# Questions at an Interface: Antibody Edits Against a Plasmid Stabilization Protein

The target is a plasmid stabilization protein from Verrucomicrobiota, and its sequence, possibly one domain of the whole, is: MTREVRLSAQVIAFAKRLAPEPRRALKQGLKGLQQERGDIRALEANLSGYYRLRVGRHRIIFSYGADGAIDAVFIEERQLVYELFEAQFIKRLKS

The starting design is an antibody Fv with a heavy chain (HC) and a light chain (LC), each numbered sequentially from its own first residue: VH: EVQLVESGGGLVQPGRSLRLSCAASGFTFDIYGMHWARQVPGKGLEWVSGIDSLDDSTEYADSVKGRFAMSRDNAKNSLYLEMNSLRTEDTALYYCAKNPGPLLSLSYSYMDVWGQGTTVTVSS VL: DIQMTQSPSSLSASVGDRVTITCRASQSIDKRLSWYQQKPGKAPKLLINSGSNLQSGVPPWFSGSGSGTDFTLTISSLQPEDFATYYCQQSNSERPTFGQGTKVEIK

Predicted structure:
């Protein structure tokens, strides 16, 4: 089964700041996600309902849309991704 | 409002070259993949090429591969099509069109906004 | 390349009629199909993506259905402004291809 993968503006902007080789690796990881392939894990607790895809030193946070597409919503380095996404996610809920 | 305006069409002889431009406005140009498509007068639509926003990678229809080169300049919000070794069968109205997101692959690609087109006539 | 065959090539109908246009793919394309409307002298306009997803601003009397190889565009109550040529387009993992078009004429 193949799924559409949609990228947030944050994911696109981050990708464009990468050097060519890590950017190419990220694009390949996102193409693999169309077939739900890659180093994928479900997230827990405050991030339940989200998943992450690992590509080298980066983690891409994604979820499934109601239409069955994959929404890649956030990307960061391994050490920062969960802290920064959780902070952004909590800020959106307060609004 | 999203707008795409093509230019650079004209009458050229076979074997010559022409460069088309597409000026984009009303959206963040560097986020989206873009396409060229063409339509022979009185006939149907044909996809010509696409370019990704992430790494500027390109894809081409077999009929133009090796002869056409697509590029973009994000600082100028502009899309280009360099057409070389033109043939009479390249005669068409050429459109630029916006993809709804980055062009990771041709899967699920579609053209959500089109320009008005610019006419290319290749004739002796 | 995946061939897209539209039926009919043209049709005439009265205002208020239900109009059905079909598009058949030469192999399964899942729901990777879009419909475009093109009026004389104008650029194509996207109506529907992914088989059935109606674009914002498209009148509610347009709908799309189908999966696999057989797809349908339906105009449930034809309006004078719906005079146009309609194209389907597939976007399976190969280069996009269009149907040959269906011209809808208002009587």
């Amino acid at each position: 089964m193949t799924r559409e993968v949609r990228l947030s503006a944050q994911v696109i902007a981050f990708a464009k700041r990468l050097a060519p080789e890590p950017r190419r690796a990220l694009k390949q990881g996102l193409k693999g996600l169309q077939q739900e392939r890659g180093d994928i894990r479900a997230l827990e607790a405050n991030l339940s309902g989200y998943y992450r895809l690992r590509v080298g030193r980066h983690r891409i946070i994604f979820s499934y849309g109601a239409d069955g597409a994959i929404d890649a919503v956030f990307i960061e380095e391994r050490q920062l991704v969960y802290e920064l996404f959780e902070a952004q996610f909590i800020k959106r809920l307060k609004s | 409002e999203v707008q795409l305006v093509e230019s650079g069409g004209g009458l050229v002889q076979p074997g010559r070259s022409l460069r088309l431009s597409c000026a984009a406005s009303g959206f963040t140009f560097d986020i989206y993949g873009m396409h060229w498509a063409r339509q022979v007068p009185g006939k149907g639509l044909e996809w010509v090429s696409g370019i990704d926003s992430l790494d500027d990678s390109t894809e081409y229809a077999d009929s133009v591969k090796g002869r056409f080169a697509m590029s973009r300049d994000n600082a100028k919000n502009s899309l280009y099509l360099e057409m070389n070794s033109l043939r009479t069968e390249d005669t068409a109205l050429y459109y630029c069109a916006k993809n709804p997101g980055p062009l990771l692959s041709l899967s699920y690609s579609y053209m959500d906004v089109w320009g008005q087109g610019t006419t290319v006539t290749v004739s002796s | 390349d995946i061939q897209m065959t539209q039926s009919p090539s043209s049709l005439s109908a009265s205002v208020g009629d239900r109009v059905t246009i079909t598009c058949r793919a030469s192999q399964s394309i899942d729901k990777r199909l879009s419909w475009y409307q093109q009026k004389p002298g104008k650029a194509p306009k996207l109506l529907i993506n992914s088989g059935s997803n109606l674009q914002s601003g498209v009148p509610p009397w347009f709908s799309g259905s189908g999966s696999g190889t057989d797809f349908t565009l339906t105009i449930s109550s034809l309006q004078p402004e719906d005079f146009a040529t309609y194209y389907c387009q597939q976007s399976n993992s190969e280069r996009p291809t269009f149907g040959q078009g269906t011209k809808v004429e208002i009587k």

Every structure and every outcome below is computed, read from a model's own scoring of the interface; nothing has been measured.

## HC Leu104 to Asp

The starting design is our first parent. Leu104 sits in CDR-H3, the third heavy-chain loop. Does changing HC Leu104 to Asp leave binding intact?

No, the edit is predicted to impair binding badly. In the parent, HC Leu104 packs against target Val5 and Leu30, two greasy side chains. With Asp there, the model settles on no reliable arrangement, so there are no new contacts to read. The likely reason is polarity: a charged side chain is a poor partner for a hydrophobic pocket, because it gives up water and gets little in return. The parent stays as it was.

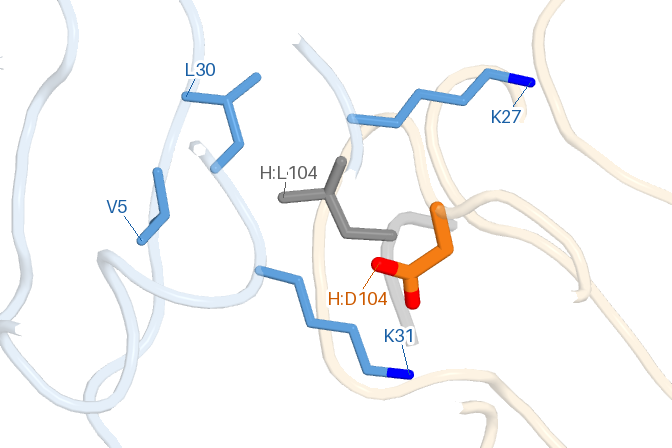
Close-up of HC Leu104 to Asp, with the old side chain in gray, the new one in orange and target residues Val5, Lys27, Leu30 and Lys31 in blue. In every panel, a dashed line is a polar contact in that particular model; only those that persist from model to model count as bonds in the text.

## HC Asp52 to Tyr

Move to CDR-H2, the second heavy-chain loop, where HC Asp52 faces target Lys27. Does the edit HC Asp52 to Tyr sacrifice binding strength?

Yes, a great deal of strength is predicted to be lost. HC Asp52 forms a salt bridge with target Lys27, negative against positive. Tyrosine has an aromatic ring but no negative charge, so it cannot replace that pairing, and again the model finds no pose it trusts. The lost charge is the natural suspect, though without a dependable pose it remains an inference. The parent is kept.

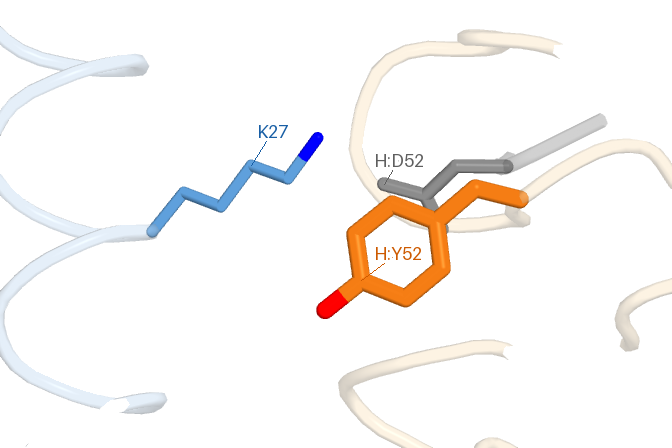
Close-up of HC Asp52 to Tyr, with target residue Lys27.

## HC Asp30 to Glu with HC Tyr108 to Arg

Now two edits arrive together: HC Asp30 to Glu in CDR-H1, the first heavy-chain loop, and HC Tyr108 to Arg in CDR-H3. What should we predict for complex formation with the target?

Complex formation is predicted to be disfavoured, plainly so. HC Asp30 packs on target Lys16 in the parent; Glu30 instead makes a hydrogen bond to Lys16 through its backbone. HC Tyr108 rests on target Glu4, whereas Arg108 finds no lasting contact. You might have hoped for an Arg–Glu attraction, but the model does not show one. Perhaps the added positive charge is unwelcome on a target surface already rich in Lys and Arg. The two edits were not separated, so neither can be blamed alone, and the parent does not change.

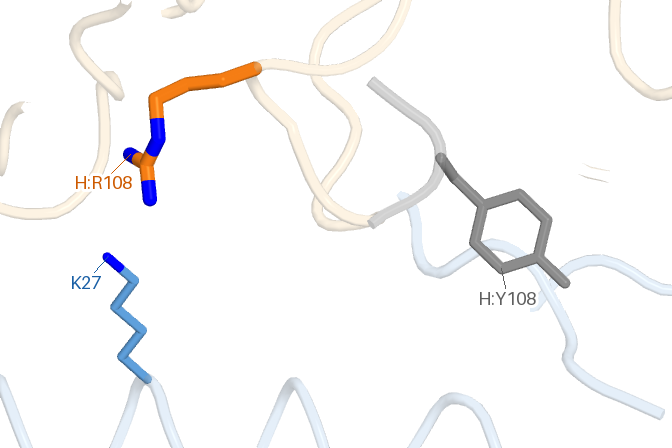
Close-up of HC Tyr108 to Arg, the old binder laid onto the new pose, with target residue Lys27.

## HC Ser53 to Asp

HC Ser53 lies in CDR-H2, and its backbone hydrogen-bonds to target Lys16. If HC Ser53 to Asp were adopted, would it be worth keeping for binding purposes?

No, binding is predicted to decline sharply with it. That may surprise you: a negative charge near a lysine sounds like a good idea. But the model gives no trustworthy pose, so the contacts cannot explain the drop. One possibility is crowding of like charges, since HC Asp52, Asp55 and Asp56 already sit in the same loop. The parent keeps its serine.

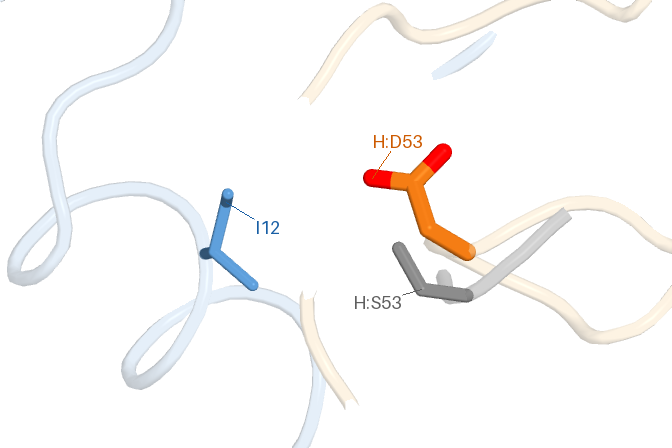
Close-up of HC Ser53 to Asp, with target residue Ile12.

## HC Ser53 to Val

Same position, opposite chemistry: a small, greasy side chain in place of a small polar one. Quick sanity check on HC Ser53 to Val: gain, loss, or wash?

Gain, by the model's prediction, and a clear one. Val53 now packs on target Ile12, hydrophobic against hydrophobic, in place of the backbone hydrogen bond that Ser53 made to Lys16. CDR-H3 changes too: HC Pro102 and HC Leu104 gain backbone-to-backbone hydrogen bonds with target Leu7 and Val5, and Leu104 also packs on Gln34. The cost is HC Asp30's packing on Lys16. A plausible reading is that the greasy contact with Ile12 suits this spot better than polarity does. This design becomes the new parent.

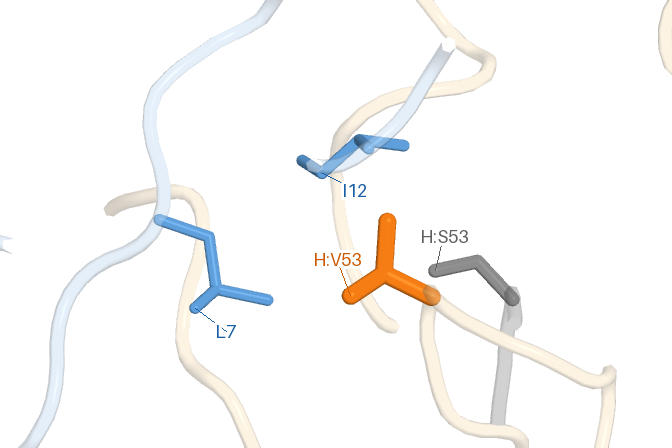
Close-up of HC Ser53 to Val, with target residues Leu7 and Ile12.

## HC Val53 to Trp with HC Ser105 to Leu

If a greasy side chain works at position 53, what about a much larger one? Here HC Val53 to Trp comes with HC Ser105 to Leu in CDR-H3. Does the pair leave binding intact?

No, it is predicted to impair binding severely. Trp53 packs on target Leu7 and Lys16 but gives up Ile12, and Leu105 packs on Lys31 where Ser105 hardly met Gln34. Meanwhile, the backbone hydrogen bonds from HC Pro102 to Leu7 and from HC Leu104 to Val5 disappear, and HC Leu54 trades Leu7 for Arg23. Tryptophan's bulk may be displacing its neighbours, but since the edits came together, we cannot say which one does the harm. The parent keeps Val53 and Ser105.

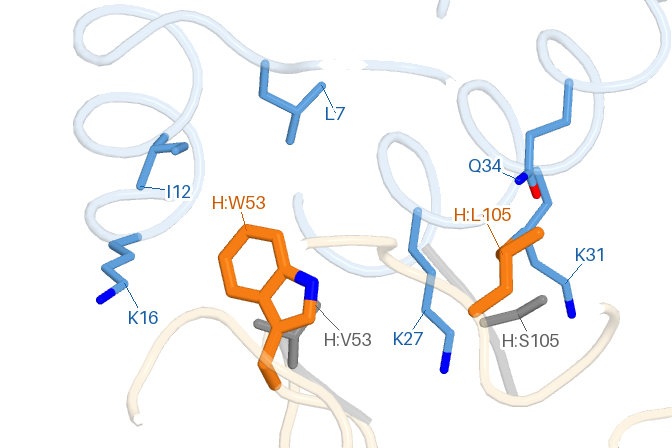
Close-up of HC Val53 to Trp and HC Ser105 to Leu, the old binder laid onto the new pose, with target residues Leu7, Ile12, Lys16, Lys27, Lys31 and Gln34.

## LC Arg32 to Tyr

Now the light chain. LC Arg32, in CDR-L1, uses its side chain to hydrogen-bond to the backbone of target Thr2. Does LC Arg32 to Tyr sacrifice binding strength?

Yes, some strength is predicted to be sacrificed. Tyr32 comes near target Thr2, Arg3 and Glu4 but makes only glancing contact with them. The probable loss is the hydrogen bond to the Thr2 backbone, which nothing replaces. The parent keeps its arginine.

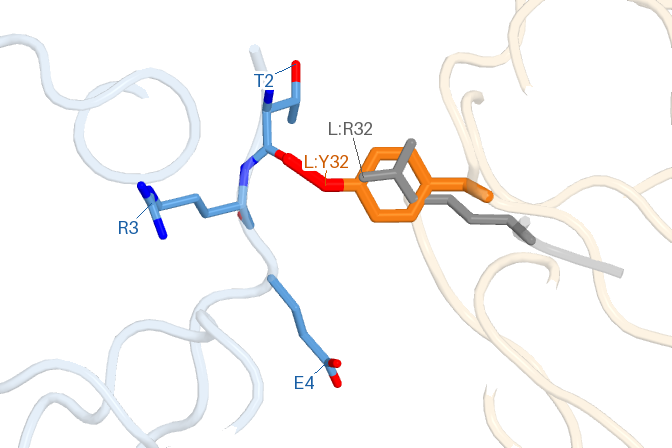
Close-up of LC Arg32 to Tyr, with target residues Thr2, Arg3 and Glu4.

## LC Arg32 to His

Histidine is polar and can hydrogen-bond, so perhaps it is the gentler substitute. Predict the effect of LC Arg32 to His on complex formation with the target.

Complex formation is again predicted to be disfavoured, and the decline is plain. His32 does hydrogen-bond to target Thr2 and packs on it, yet the bond to the Thr2 backbone is gone, as it was with tyrosine. That shared loss may be what matters here, though two variants hardly prove it. Arg32 stays in the parent.

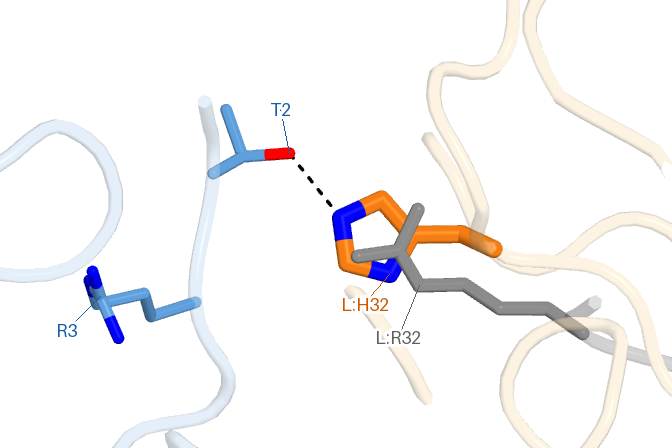
Close-up of LC Arg32 to His, with target residues Thr2 and Arg3.

## HC Ser57 to Val with HC Pro102 to Gln

Two edits again: HC Ser57 to Val at the end of CDR-H2, and HC Pro102 to Gln in CDR-H3. If they were adopted, would they be worth keeping for binding purposes?

Yes, binding is predicted to improve with them. Ser57 loses its hydrogen bond to target Lys27, and Val57 makes no steady contact in return. Gln102 keeps the backbone-to-backbone hydrogen bond with target Leu7 and adds one from its side chain to the Leu7 backbone. The acidic residues also regroup: HC Asp55 moves its salt bridge from Lys27 to Lys16, while HC Asp56 takes up one with Lys27. HC Val53's backbone now hydrogen-bonds to Lys16, although HC Leu54 lets go of Leu7. The extra polar pairings may well explain the gain, but the credit cannot be divided between the edits. Both go into the new parent.

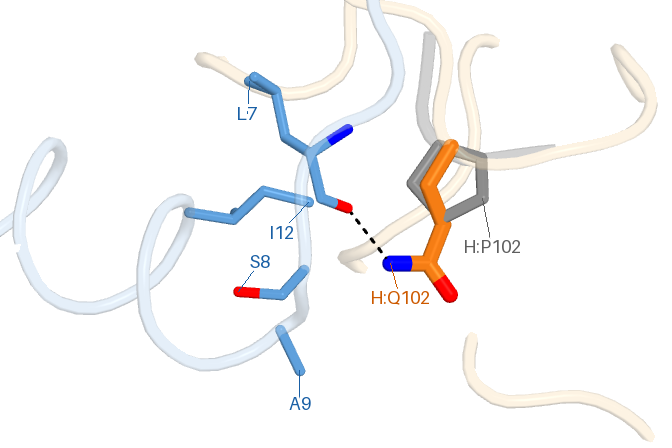
Close-up of HC Pro102 to Gln, with target residues Leu7, Ser8, Ala9 and Ile12.

## HC Ser107 to Thr

HC Ser107, in CDR-H3, only just reaches target Gln34. Quick check on HC Ser107 to Thr: gain, loss, or wash?

Wash, as far as the model can predict. Thr107 makes no steady contact, and Ser107 had almost none to lose. A small polar residue replaces another at the edge of the interface, so little change is a reasonable result. The parent carries on unchanged.

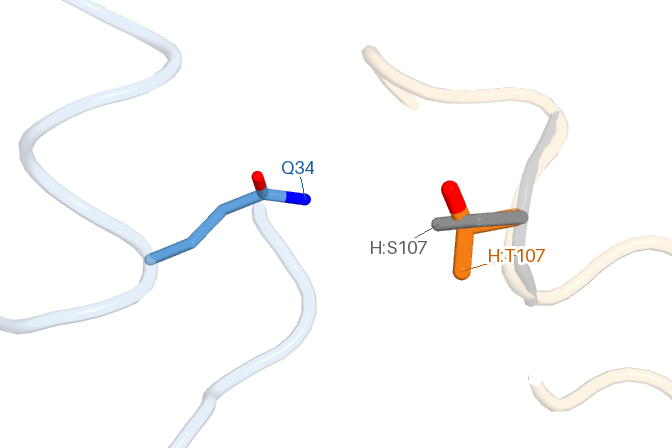
Close-up of HC Ser107 to Thr, with target residue Gln34.

## HC Leu54 to Phe with HC Gln102 to Trp

Suppose we add aromatic surface in two places, with HC Leu54 to Phe in CDR-H2 and HC Gln102 to Trp in CDR-H3. Does binding survive intact?

No, the prediction is a large loss. Yet look at the contacts: Phe54 packs on target Leu7, Ile12, Ala15, Arg23 and Lys27, more than Leu54 touched, and Trp102 packs on Leu7 and Ser8. What goes missing is polar: the hydrogen bond from position 54's backbone to Arg23, and the one from Gln102's side chain to the Leu7 backbone. Those losses may outweigh the added packing, though the pair does not tell us which edit matters more. The parent keeps Leu54 and Gln102.

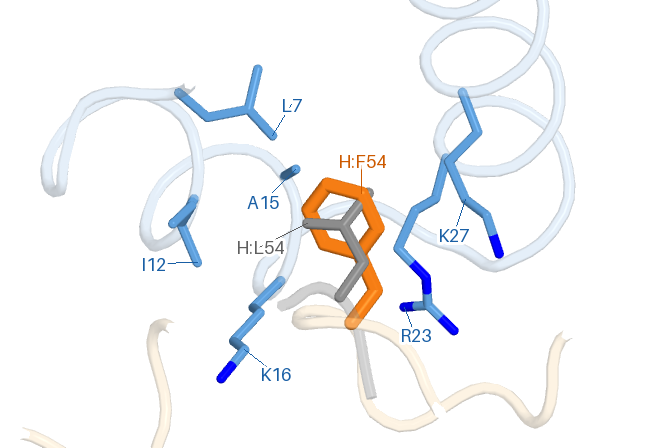
Close-up of HC Leu54 to Phe, with target residues Leu7, Ile12, Ala15, Lys16, Arg23 and Lys27.

## HC Leu103 to Asn with HC Ser107 to Ala

HC Leu103, in CDR-H3, packs on target Glu4: a greasy side chain against a charged one. The design pairs HC Leu103 to Asn with HC Ser107 to Ala. Is binding strength sacrificed?

No, strength is predicted to improve, and clearly. Asn103 hydrogen-bonds to target Glu4, a better match in polarity than leucine offered. Ala107 makes no steady contact, much as Ser107 made next to none. It is tempting to credit Asn103, and the contacts lean that way, but the edits were not tested apart. Both are carried into the new parent.

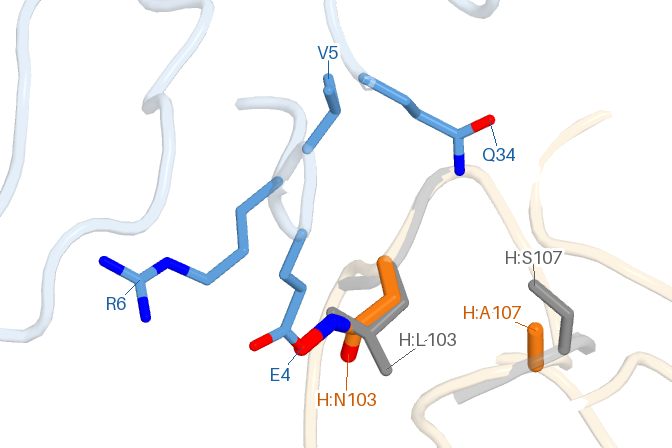
Close-up of HC Leu103 to Asn and HC Ser107 to Ala, with target residues Glu4, Val5, Arg6 and Gln34.

## HC Asp30 to Tyr with HC Tyr108 to Gly

Here an aromatic ring appears in one loop and vanishes from another: HC Asp30 to Tyr, with HC Tyr108 to Gly. What do you predict for complex formation?

It is predicted to be left about where it was. Tyr30 packs on target Ile12 and Ala13 and keeps the backbone hydrogen bond to Lys16. Gly108, with no side chain, has little hold on Glu4, where Tyr108 packed on both Thr2 and Glu4. HC Leu54 also loses Ile12, HC Leu104 loses Leu7, and HC Arg72 ends up close to Lys16, like charge near like. Gains and losses may simply cancel, but the pairing hides what each edit does. The parent stands.

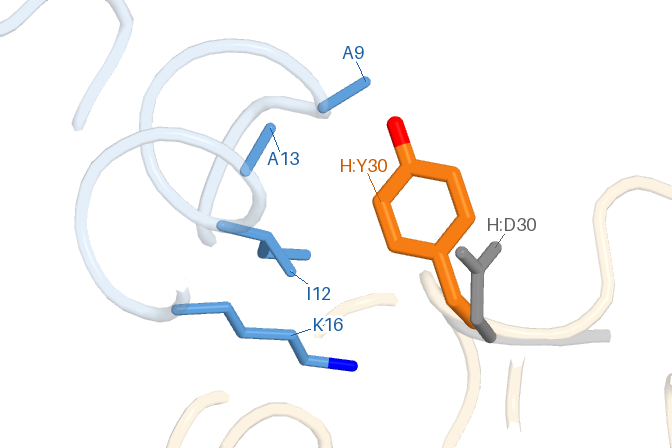
Close-up of HC Asp30 to Tyr, with target residues Ile12, Ala13, Lys16 and Ala9.

## HC Asp55 to Glu with HC Asp56 to Tyr

Back to the acidic stretch of CDR-H2. HC Asp55 to Glu keeps the charge and lengthens the side chain; HC Asp56 to Tyr removes the charge. Would the pair be worth keeping?

No, binding is predicted to fall steeply. In the parent, Asp55 bridges to target Lys16 and Asp56 to Lys27. Glu55 has only a faint contact with Arg23, and Tyr56 packs on Arg24 and Lys27 while its side chain hydrogen-bonds to the Arg24 backbone. HC Asp30 does pick up a salt bridge with Lys16, but HC Val53's backbone loses its hydrogen bond there. Losing two charge pairings is the likely cause, with the share of each edit unknown. The parent keeps both aspartates.

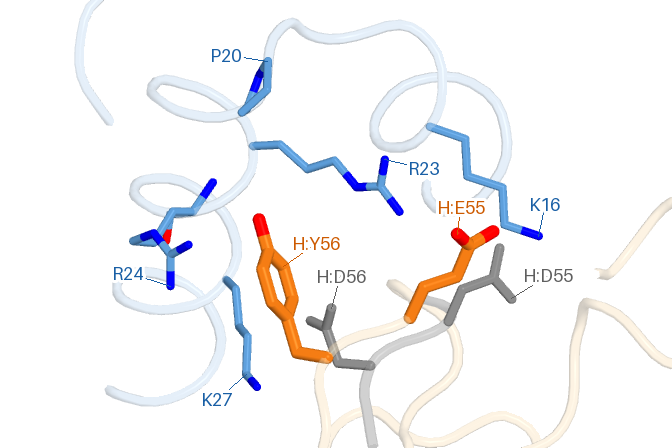
Close-up of HC Asp56 to Tyr and HC Asp55 to Glu, with target residues Lys16, Pro20, Arg23, Arg24 and Lys27.

## HC Asn103 to Trp

Can a large aromatic residue stand in for a hydrogen bond? Quick check on HC Asn103 to Trp: gain, loss, or wash?

Wash, according to the prediction. Trp103 gives up Asn103's hydrogen bond to target Glu4 but packs on Glu4, Val5, Arg6 and Ala69. HC Tyr108 loses its packing on Thr2 along the way. The broad new contact may roughly pay for what was lost. With no improvement, the parent keeps Asn103.

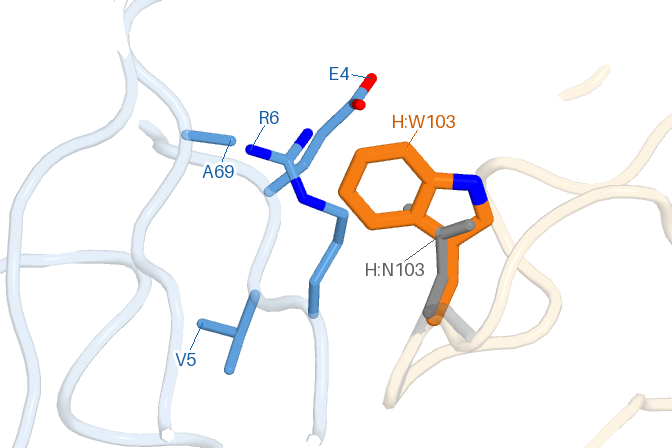
Close-up of HC Asn103 to Trp, with target residues Glu4, Val5, Arg6 and Ala69.

## HC Asp30 to Gln

One charge in CDR-H1 remains in question. Does HC Asp30 to Gln, which is similar in polarity but neutral, leave binding intact?

Yes, it is predicted to be essentially untouched. Position 30 hydrogen-bonds to target Lys16 through its backbone, and Gln30 does the same. Since the side chain is not making that bond, its charge probably counts for little here. The parent keeps Asp30.

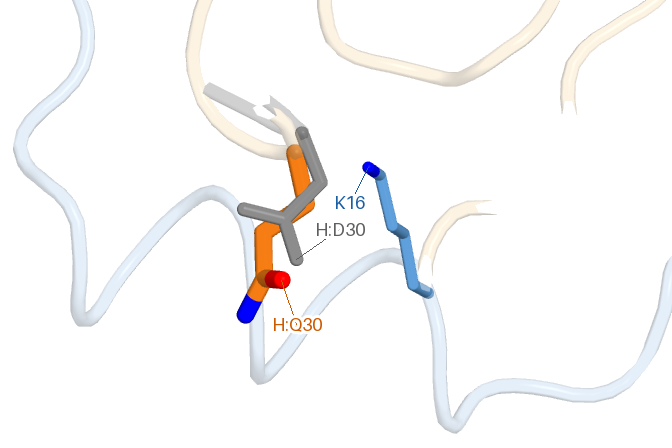
Close-up of HC Asp30 to Gln, with target residue Lys16.

## The best design

The best design is therefore the parent that carries HC Ser53 to Val, Ser57 to Val, Pro102 to Gln, Leu103 to Asn and Ser107 to Ala. It is predicted to bind far better than the starting design, with a confidently modelled interface: VH: EVQLVESGGGLVQPGRSLRLSCAASGFTFDIYGMHWARQVPGKGLEWVSGIDVLDDVTEYADSVKGRFAMSRDNAKNSLYLEMNSLRTEDTALYYCAKNPGQNLSLAYSYMDVWGQGTTVTVSS VL: DIQMTQSPSSLSASVGDRVTITCRASQSIDKRLSWYQQKPGKAPKLLINSGSNLQSGVPPWFSGSGSGTDFTLTISSLQPEDFATYYCQQSNSERPTFGQGTKVEIK

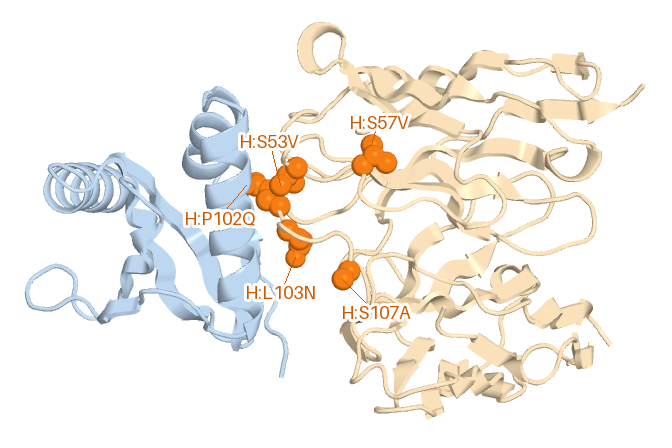
The whole final complex, with the target in pale blue, the binder in pale orange and the side chains that differ from the start as orange spheres.

## What this target wants from a binder

What do the predictions favor, then? Two kinds of chemistry, each in its place. Target Lys16 and Lys27 want negative charge, and CDR-H2 supplies it: Asp at HC 52, 55 and 56. Replacing Asp52 with Tyr costs dearly, as does changing 55 and 56 together.

Target Val5, Leu7, Ile12 and Leu30 want greasy side chains of modest size. Leu at HC 104 serves that group, and Asp there fails. At HC 53, Val is favored over Ser, and Asp is strongly disfavored; Trp also does badly, though only alongside a second edit. Leu at HC 54 is the safe choice, since Phe was tried only in a pair that lost heavily.

Along the target's edge strand, polar groups help. Gln at HC 102 reaches the Leu7 backbone and Asn at HC 103 reaches Glu4, each arriving in a pair that improved. Trp at 103 does about as well as Asn. On the light chain, Arg32 is worth keeping for Thr2, as neither Tyr nor His matches it.

Some positions are forgiving. HC 107 tolerates small changes, and HC 30 accepts Gln. HC 108 is less clear: Gly passed and Arg did not, each with a partner edit.

What should you avoid? Charge buried among greasy residues, the loss of aspartates that face lysines, and bulk added for its own sake. More contact is not always predicted to mean better binding.